# Refining a nanobody against a phage integrase

The target is a phage integrase from Hyphomicrobiales, possibly a single domain of it. The site combines β-strands, an adjoining loop and parts of two helices.

Target sequence: MENRHPMRSDDFSRYVVKHPASGIYRYYRRVPTVVAHLDKRAHVKKSLKTKDLKTALERAEQVHEAAENFWRALLAGNNNEHAFARY

Starting nanobody (VHH): QVQLQESGGGLVQAGGSLRLSCAASGSISGANNLGWYRQAPGKQRELVAAIYGGDETYYANSVKGRFTISRDNAANTVYLQMNSLKPEDTAVYYCNVNRILTRGRQYDYWGQGTQVTVSS

Modelled complex:
Amino acid sequence: MENRHPMRSDDFSRYVVKHPASGIYRYYRRVPTVVAHLDKRAHVKKSLKTKDLKTALERAEQVHEAAENFWRALLAGNNNEHAFARY
Amino acid sequence: QVQLQESGGGLVQAGGSLRLSCAASGSISGANNLGWYRQAPGKQRELVAAIYGGDETYYANSVKGRFTISRDNAANTVYLQMNSLKPEDTAVYYCNVNRILTRGRQYDYWGQGTQVTVSS
């Protein structure tokens, strides 16, 4: 079953930003308050290594899914040493 | 459709301050990039300051330490506080809001501009 938390196409796009000087897209998201006690980073920052918006959105979706899976594992109180490392 | 309207421009002496406002007719909380640009006569429009990634800011080197960009999402307004103004800051200032959607779509909104004139 592929039905996860709804990662609607526009949900992750809110975290895609274009660096104003370079034009390189980034995935940029504050660590959600609900997991901040378990993930002490201020932000998830990941260069998408492209100036092309379509490519950026494809890469951003992957980064977004990985981050959400990581936070979901932390909230479950999961001590699984195989829990996905954050991107 | 979002409409943007700048205000707060005017004539000011060098060393003075102005606060520009950009009122939006709709929500700006979902914007991916917010910015202020300026265009002097005979010159290309240039980026002055931006907010991106929620809270991260960018400033052109020529305005760092003198200008501060901010926003009030509840008021749907973007601000530019301009201190220690110089004649070189004379330009029309434009507000810009950009929202990125999936499949390569985006909305790019611009205001009409507000004149800032800094006299010596």

Numbering runs sequentially along each chain, not by an antibody scheme. All structures here are computed, so read every effect on binding as a prediction rather than a measurement. Each variant is built on the working design, the best so far, and compared with it. Mutations always refer to the binder.

## CDR2 and the target's first helix

G54V replaces a CDR2 glycine that has no steady target contact. Against the working design, it likely wins on binding. V54 packs against target R30, which may outweigh the loss of binder D55's salt bridge to that arginine. G54V is carried forward.

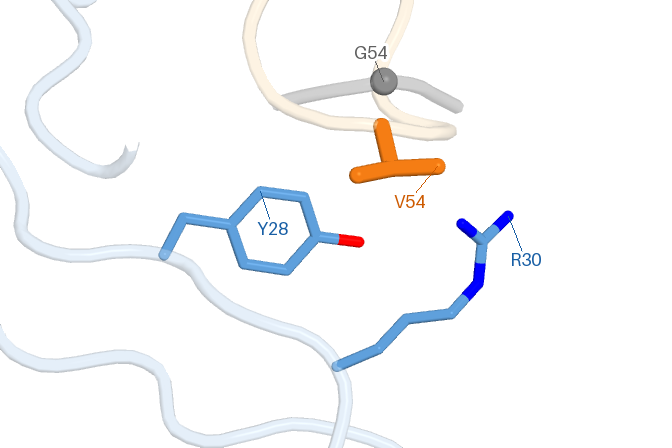
G54V near target Y28 and R30, with the old side chain gray, the new one orange and target residues blue. Each close-up shows one of several predicted models, with close polar atoms joined by dashes; the text counts only contacts that most of the models share.

Next comes N32L+D55S+Y107T. N32, in CDR1, hydrogen-bonds to the backbone of target S13 and V16, while the other two lack steady contacts. The binder is now predicted to bind far less readily, and no reliable pose emerges. Leucine's side chain cannot make those bonds, a plausible but unisolated cause.

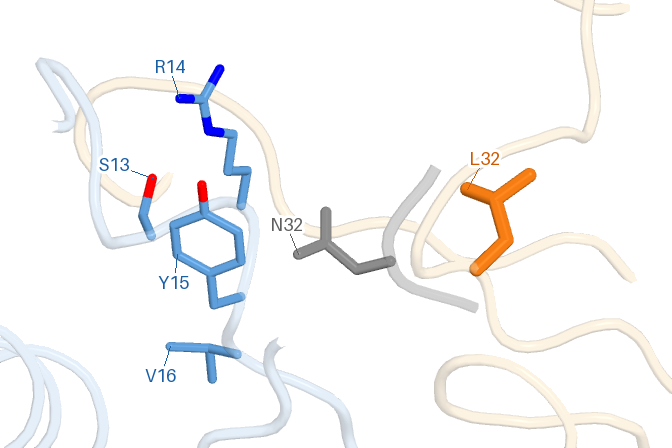
N32L beside target S13, R14, Y15 and V16.

T102R changes a CDR3 residue resting on target F12. What it produces in the model is essentially unaltered binding. The arginine only grazes target D10 through S13 and L57, apparently gaining nothing from the nearby acids. T102 stays.

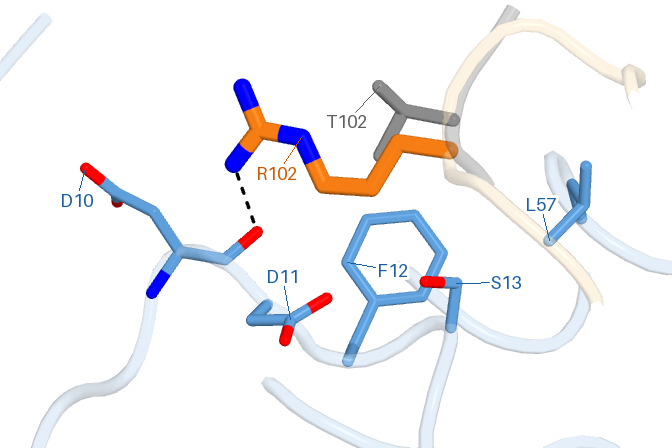
T102R near target D10, D11, F12, S13 and L57.

N32L+Y58R+T102S alters the same backbone-binding asparagine, a tyrosine lying against target P20 and A21, and the threonine on target F12. Compared with the working design, it gives much looser predicted binding, with no dependable pose. N32L recurs as a suspect, although losing the tyrosine's packing could also matter.

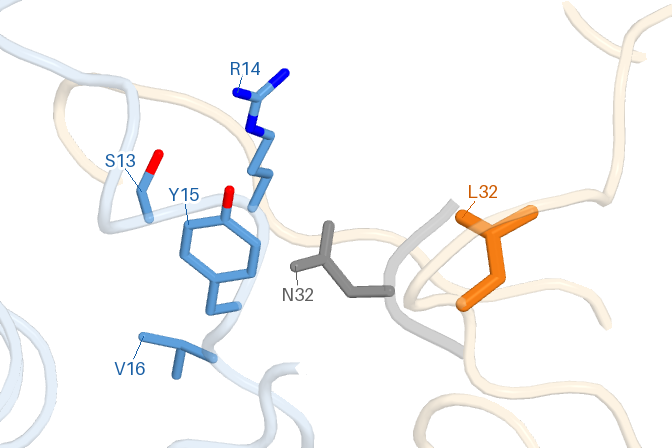
N32L with target residues S13 through V16.

## The face of the strands

In E56D+N98Y, E56 starts out packed on target Y28 and salt-bridged to target K45, while N98 has no steady partner. The pair likely wins on binding by a wide margin. D56 keeps both contacts and adds a hydrogen bond to Y28. Y98 packs on target K18 and Y25 and hydrogen-bonds to the latter.

The pose shifts, costing binder I100 its backbone bond to target S13 and binder T102 its contact with target F12. A ring filling unused space is an appealing explanation, but the shorter acid may contribute too. Both mutations are kept.

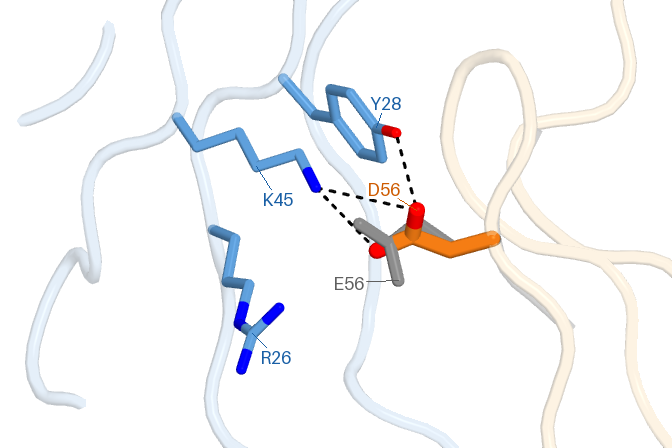
E56D among target R26, Y28 and K45.

N33L+G53V+Q106E touches all three CDRs. N33 hydrogen-bonds to the backbone of target K18, G53 grazes target V17 and Y28, and Q106 packs on target L53. With these changes, the binder is expected to bind more readily. L33 packs on target V17, and V53 on target R14 and Y15. E106 retains L53 while adding a salt bridge to K18 and a hydrogen bond to target Y25.

The pose moves again. Binder N32 gains packing and a backbone bond with R14, binder Y37 replaces L47 and A50 against target P20, and binder Y52 leaves target H19. Added nonpolar packing and charge pairing could both help, and all three mutations go forward.

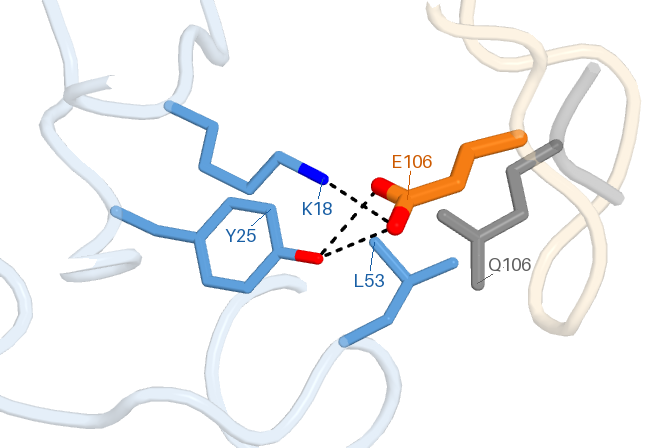
Q106E beside target K18, Y25 and L53.

In T57I+Y98F+L101G+G104R, Y98 now lies on target V17 and K18, G104 brushes target L53, and the other two have no steady contact. The predicted result is tighter binding. F98 keeps the ring's contacts, suggesting that the hydroxyl is dispensable, while I57 and G101 remain unengaged.

R104 takes over from binder R103 on target L57. Binder D55 gains a backbone hydrogen bond with target R30, and binder E106 settles against target K18 and Y25, as it and binder I100 leave L53. No single mutation can be credited, and all four join the working design.

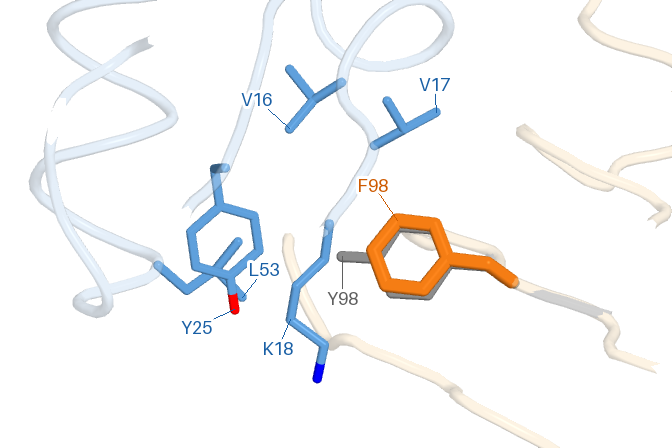
Y98F with target V16, V17, K18, Y25 and L53.

D55E lengthens a residue whose link to target R30 is a backbone hydrogen bond. Compared with the working design, it gives about equivalent modelled binding. The bond persists, probably because it does not depend on side-chain length. D55 is retained.

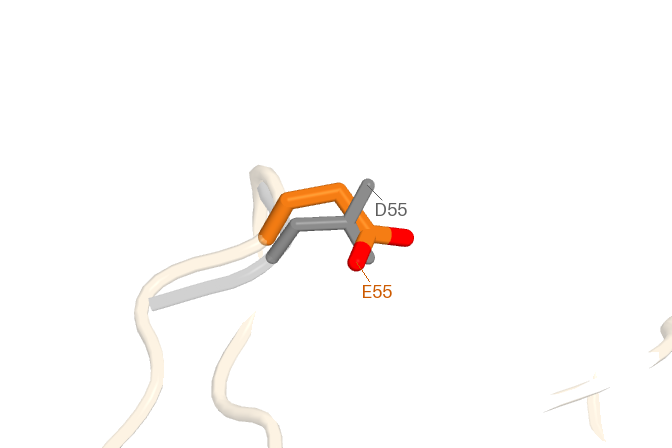
D55E, with no target residue close enough to be drawn.

## Where helix meets strand

N32R+L33I+V54M+T102I changes N32, now bonded to the backbone of target S13, R14 and V16, and L33, which sits on target V17. V54 has a backbone bond with target R30, and T102 skims target D10. The variant likely loses heavily on binding and has no trustworthy pose. Arginine may be too long for the asparagine's place, though the other changes cloud that inference.

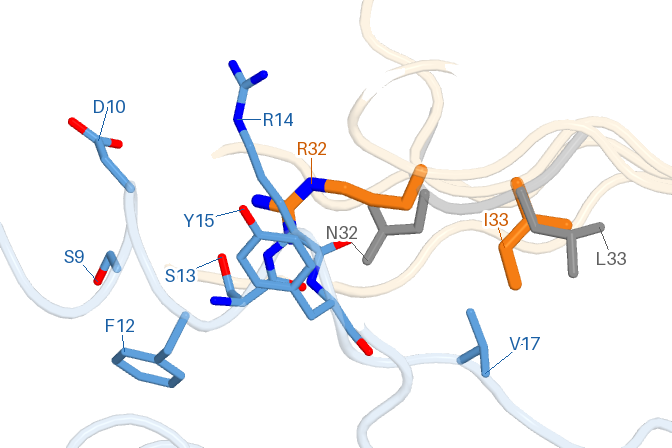
N32R and L33I laid onto the earlier design's pose, near target S13, R14, Y15 and V17.

N32Y+V53L+D56F enlarges that asparagine, the valine on target R14 and Y15, and an aspartate that now salt-bridges target R30 and hydrogen-bonds to target H43. The binder is predicted to bind much less readily, and the model cannot place it with confidence. Crowding and lost polar bonds are both plausible reasons.

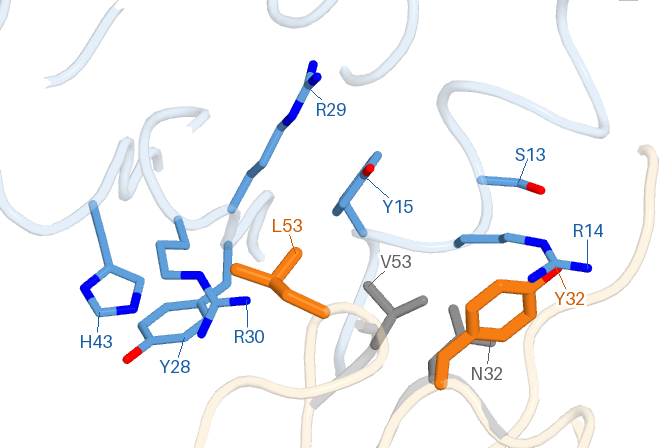
N32Y and V53L laid onto the earlier design's pose, near target S13, R14, Y15 and Y28.

I100G removes a CDR3 side chain packed against target S13 and V16. What it produces is far weaker predicted binding, without a reliable pose. This single mutation shows that the model depends on I100, probably for nonpolar packing and perhaps because glycine loosens the loop.

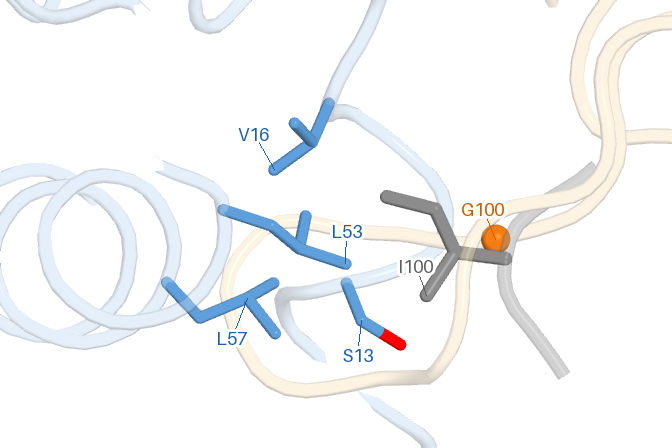
I100G laid onto the earlier design's pose, with target S13, V16, L53 and L57.

## Around the target's basic side chains

D55Y+D56E+D108T changes three acids: D55 with its backbone bond to target R30, D56 against target R30 and H43, and D108, salt-bridged to target K18. Relative to the working design, computed binding is much looser. Y55 and T108 scarcely reach their former partners. E56 keeps the salt bridge and H43 contacts and also engages target Y28, so the losses at 55 and 108 seem likelier causes.

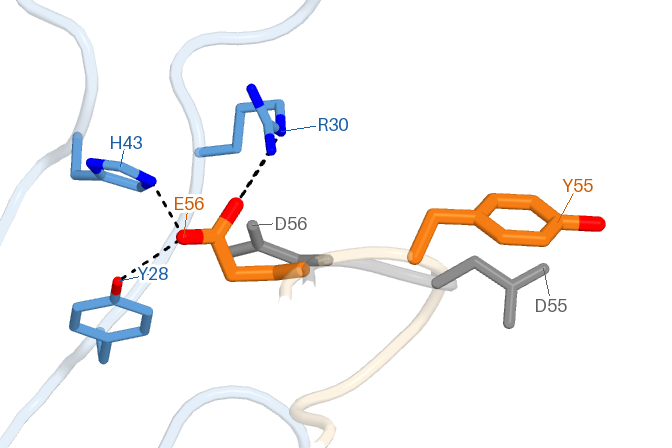
D56E and D55Y near target Y28, R30 and H43.

N32F+R104W+D108E replaces the backbone-binding asparagine, the arginine on target L57 and the aspartate paired with target K18. It likely loses by a large margin, and no convincing pose is found. D108E preserves the charge, so suspicion leans toward the two bulky rings.

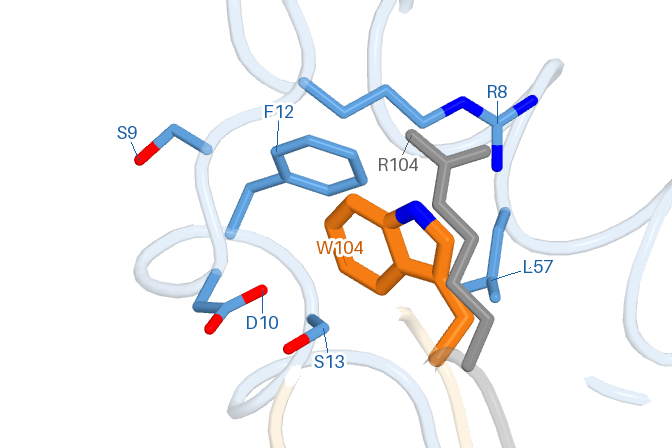
R104W near target S9, F12, S13 and L57.

Y52S+E106F alters a tyrosine packed on target V17 and Y28 and the glutamate bonded to target K18 and Y25. The binder is expected to bind far less readily, and its placement becomes uncertain. Losing either the ring's packing or the acid's bonds could account for this.

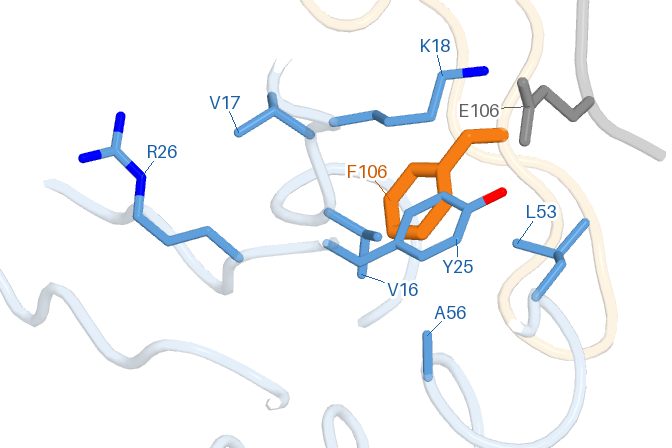
E106F laid onto the earlier design's pose, near target K18, Y25 and L53.

E106G alone strips away that glutamate's packing and bonds with target K18 and Y25. The modelled result is weaker binding. G106 only brushes target L53. Binder F98 gains packing on Y25, and binder R104 reaches target F12 and the backbone of target S9, but these contacts apparently cannot replace the acid's.

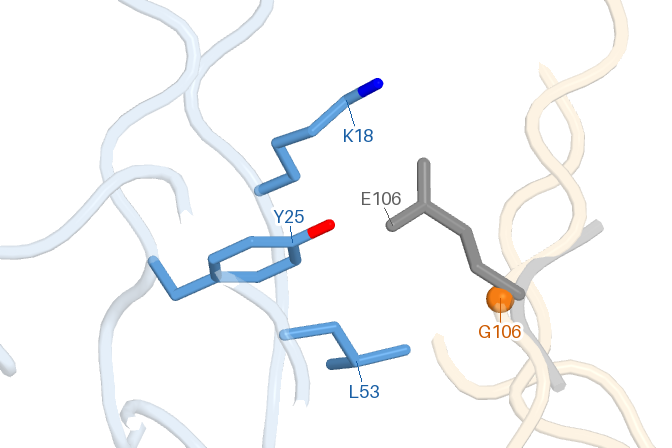
E106G beside target K18, Y25 and L53.

N32E+R104V+E106V changes the residues facing the target's S13, R14 and V16 backbone, its L57, and its K18 and Y25, respectively. Compared with the working design, it gives far looser predicted binding and no dependable pose. Glutamate cannot donate hydrogen bonds as asparagine does, and valine cannot pair with lysine, so several losses may add up.

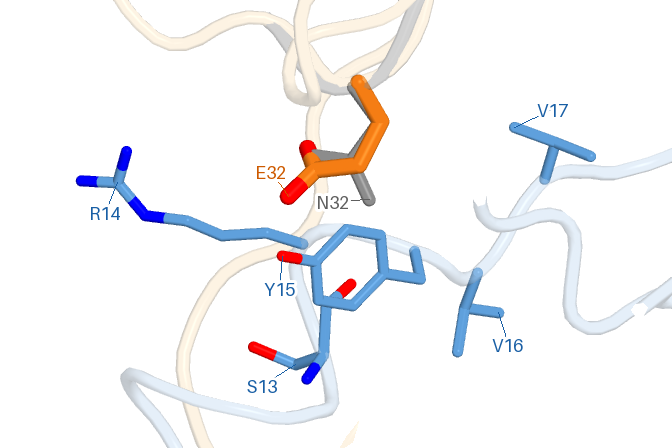
N32E laid onto the earlier design's pose, with target S13 through V17.

D55L+F98I+R104Y+E106Q alters D55 at target R30, F98 on target V17 and K18, R104 on target L57, and E106 at target K18 and Y25. It likely loses badly on binding, with no credible pose. Removing both a ring and a charge around K18 may be responsible, but neither is tested separately here.

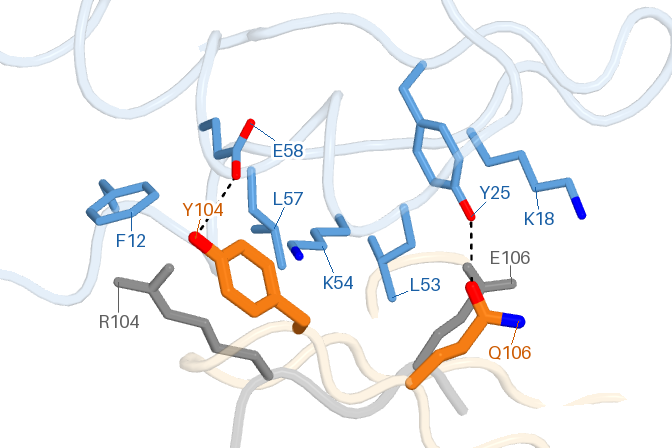
R104Y and E106Q near target K18, Y25, L53 and L57.

## What this surface asks of a binder

The best design overall carries N33L+G53V+G54V+E56D+T57I+N98F+L101G+G104R+Q106E. It is predicted to bind far better than the starting nanobody, with a confidently modelled interface.

Final sequence: QVQLQESGGGLVQAGGSLRLSCAASGSISGANLLGWYRQAPGKQRELVAAIYVVDDIYYANSVKGRFTISRDNAANTVYLQMNSLKPEDTAVYYCNVFRIGTRRREYDYWGQGTQVTVSS

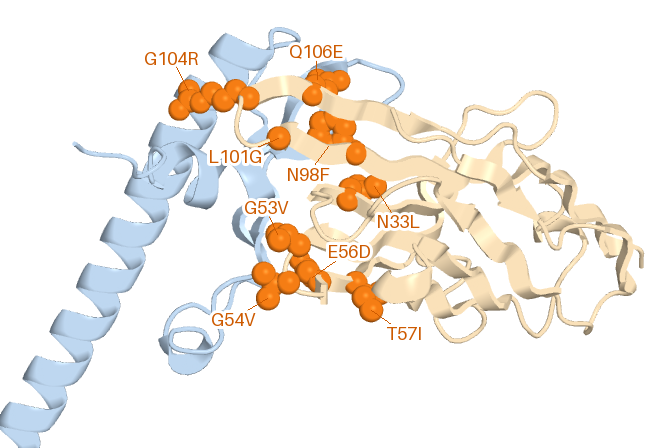
The final complex, with the target pale blue, the binder pale orange and side chains that differ from the start as orange spheres.

The predictions favor a nonpolar center. Binder I100 covers target S13 and V16, while binder L33, Y52 and F98 gather around target V17. Binder V53 meets target R14 and Y15, and framework Y37 and W110 rest on target P20. Valine beats glycine at binder position 54.

Around that center, they favor acids facing the target's basic groups: binder E106 and D108 at K18, and binder D56 at R30 and H43. They also favor asparagine at binder position 32, bonding to the target backbone. Every variant replacing it fares far worse, though always alongside other mutations.

The clearest things to avoid are glycine at binder positions 100 and 106, each tested alone. Swapping out N32 or trading the acids for uncharged residues also looks risky, while a longer acid at 55 or an arginine at 102 brings no predicted gain.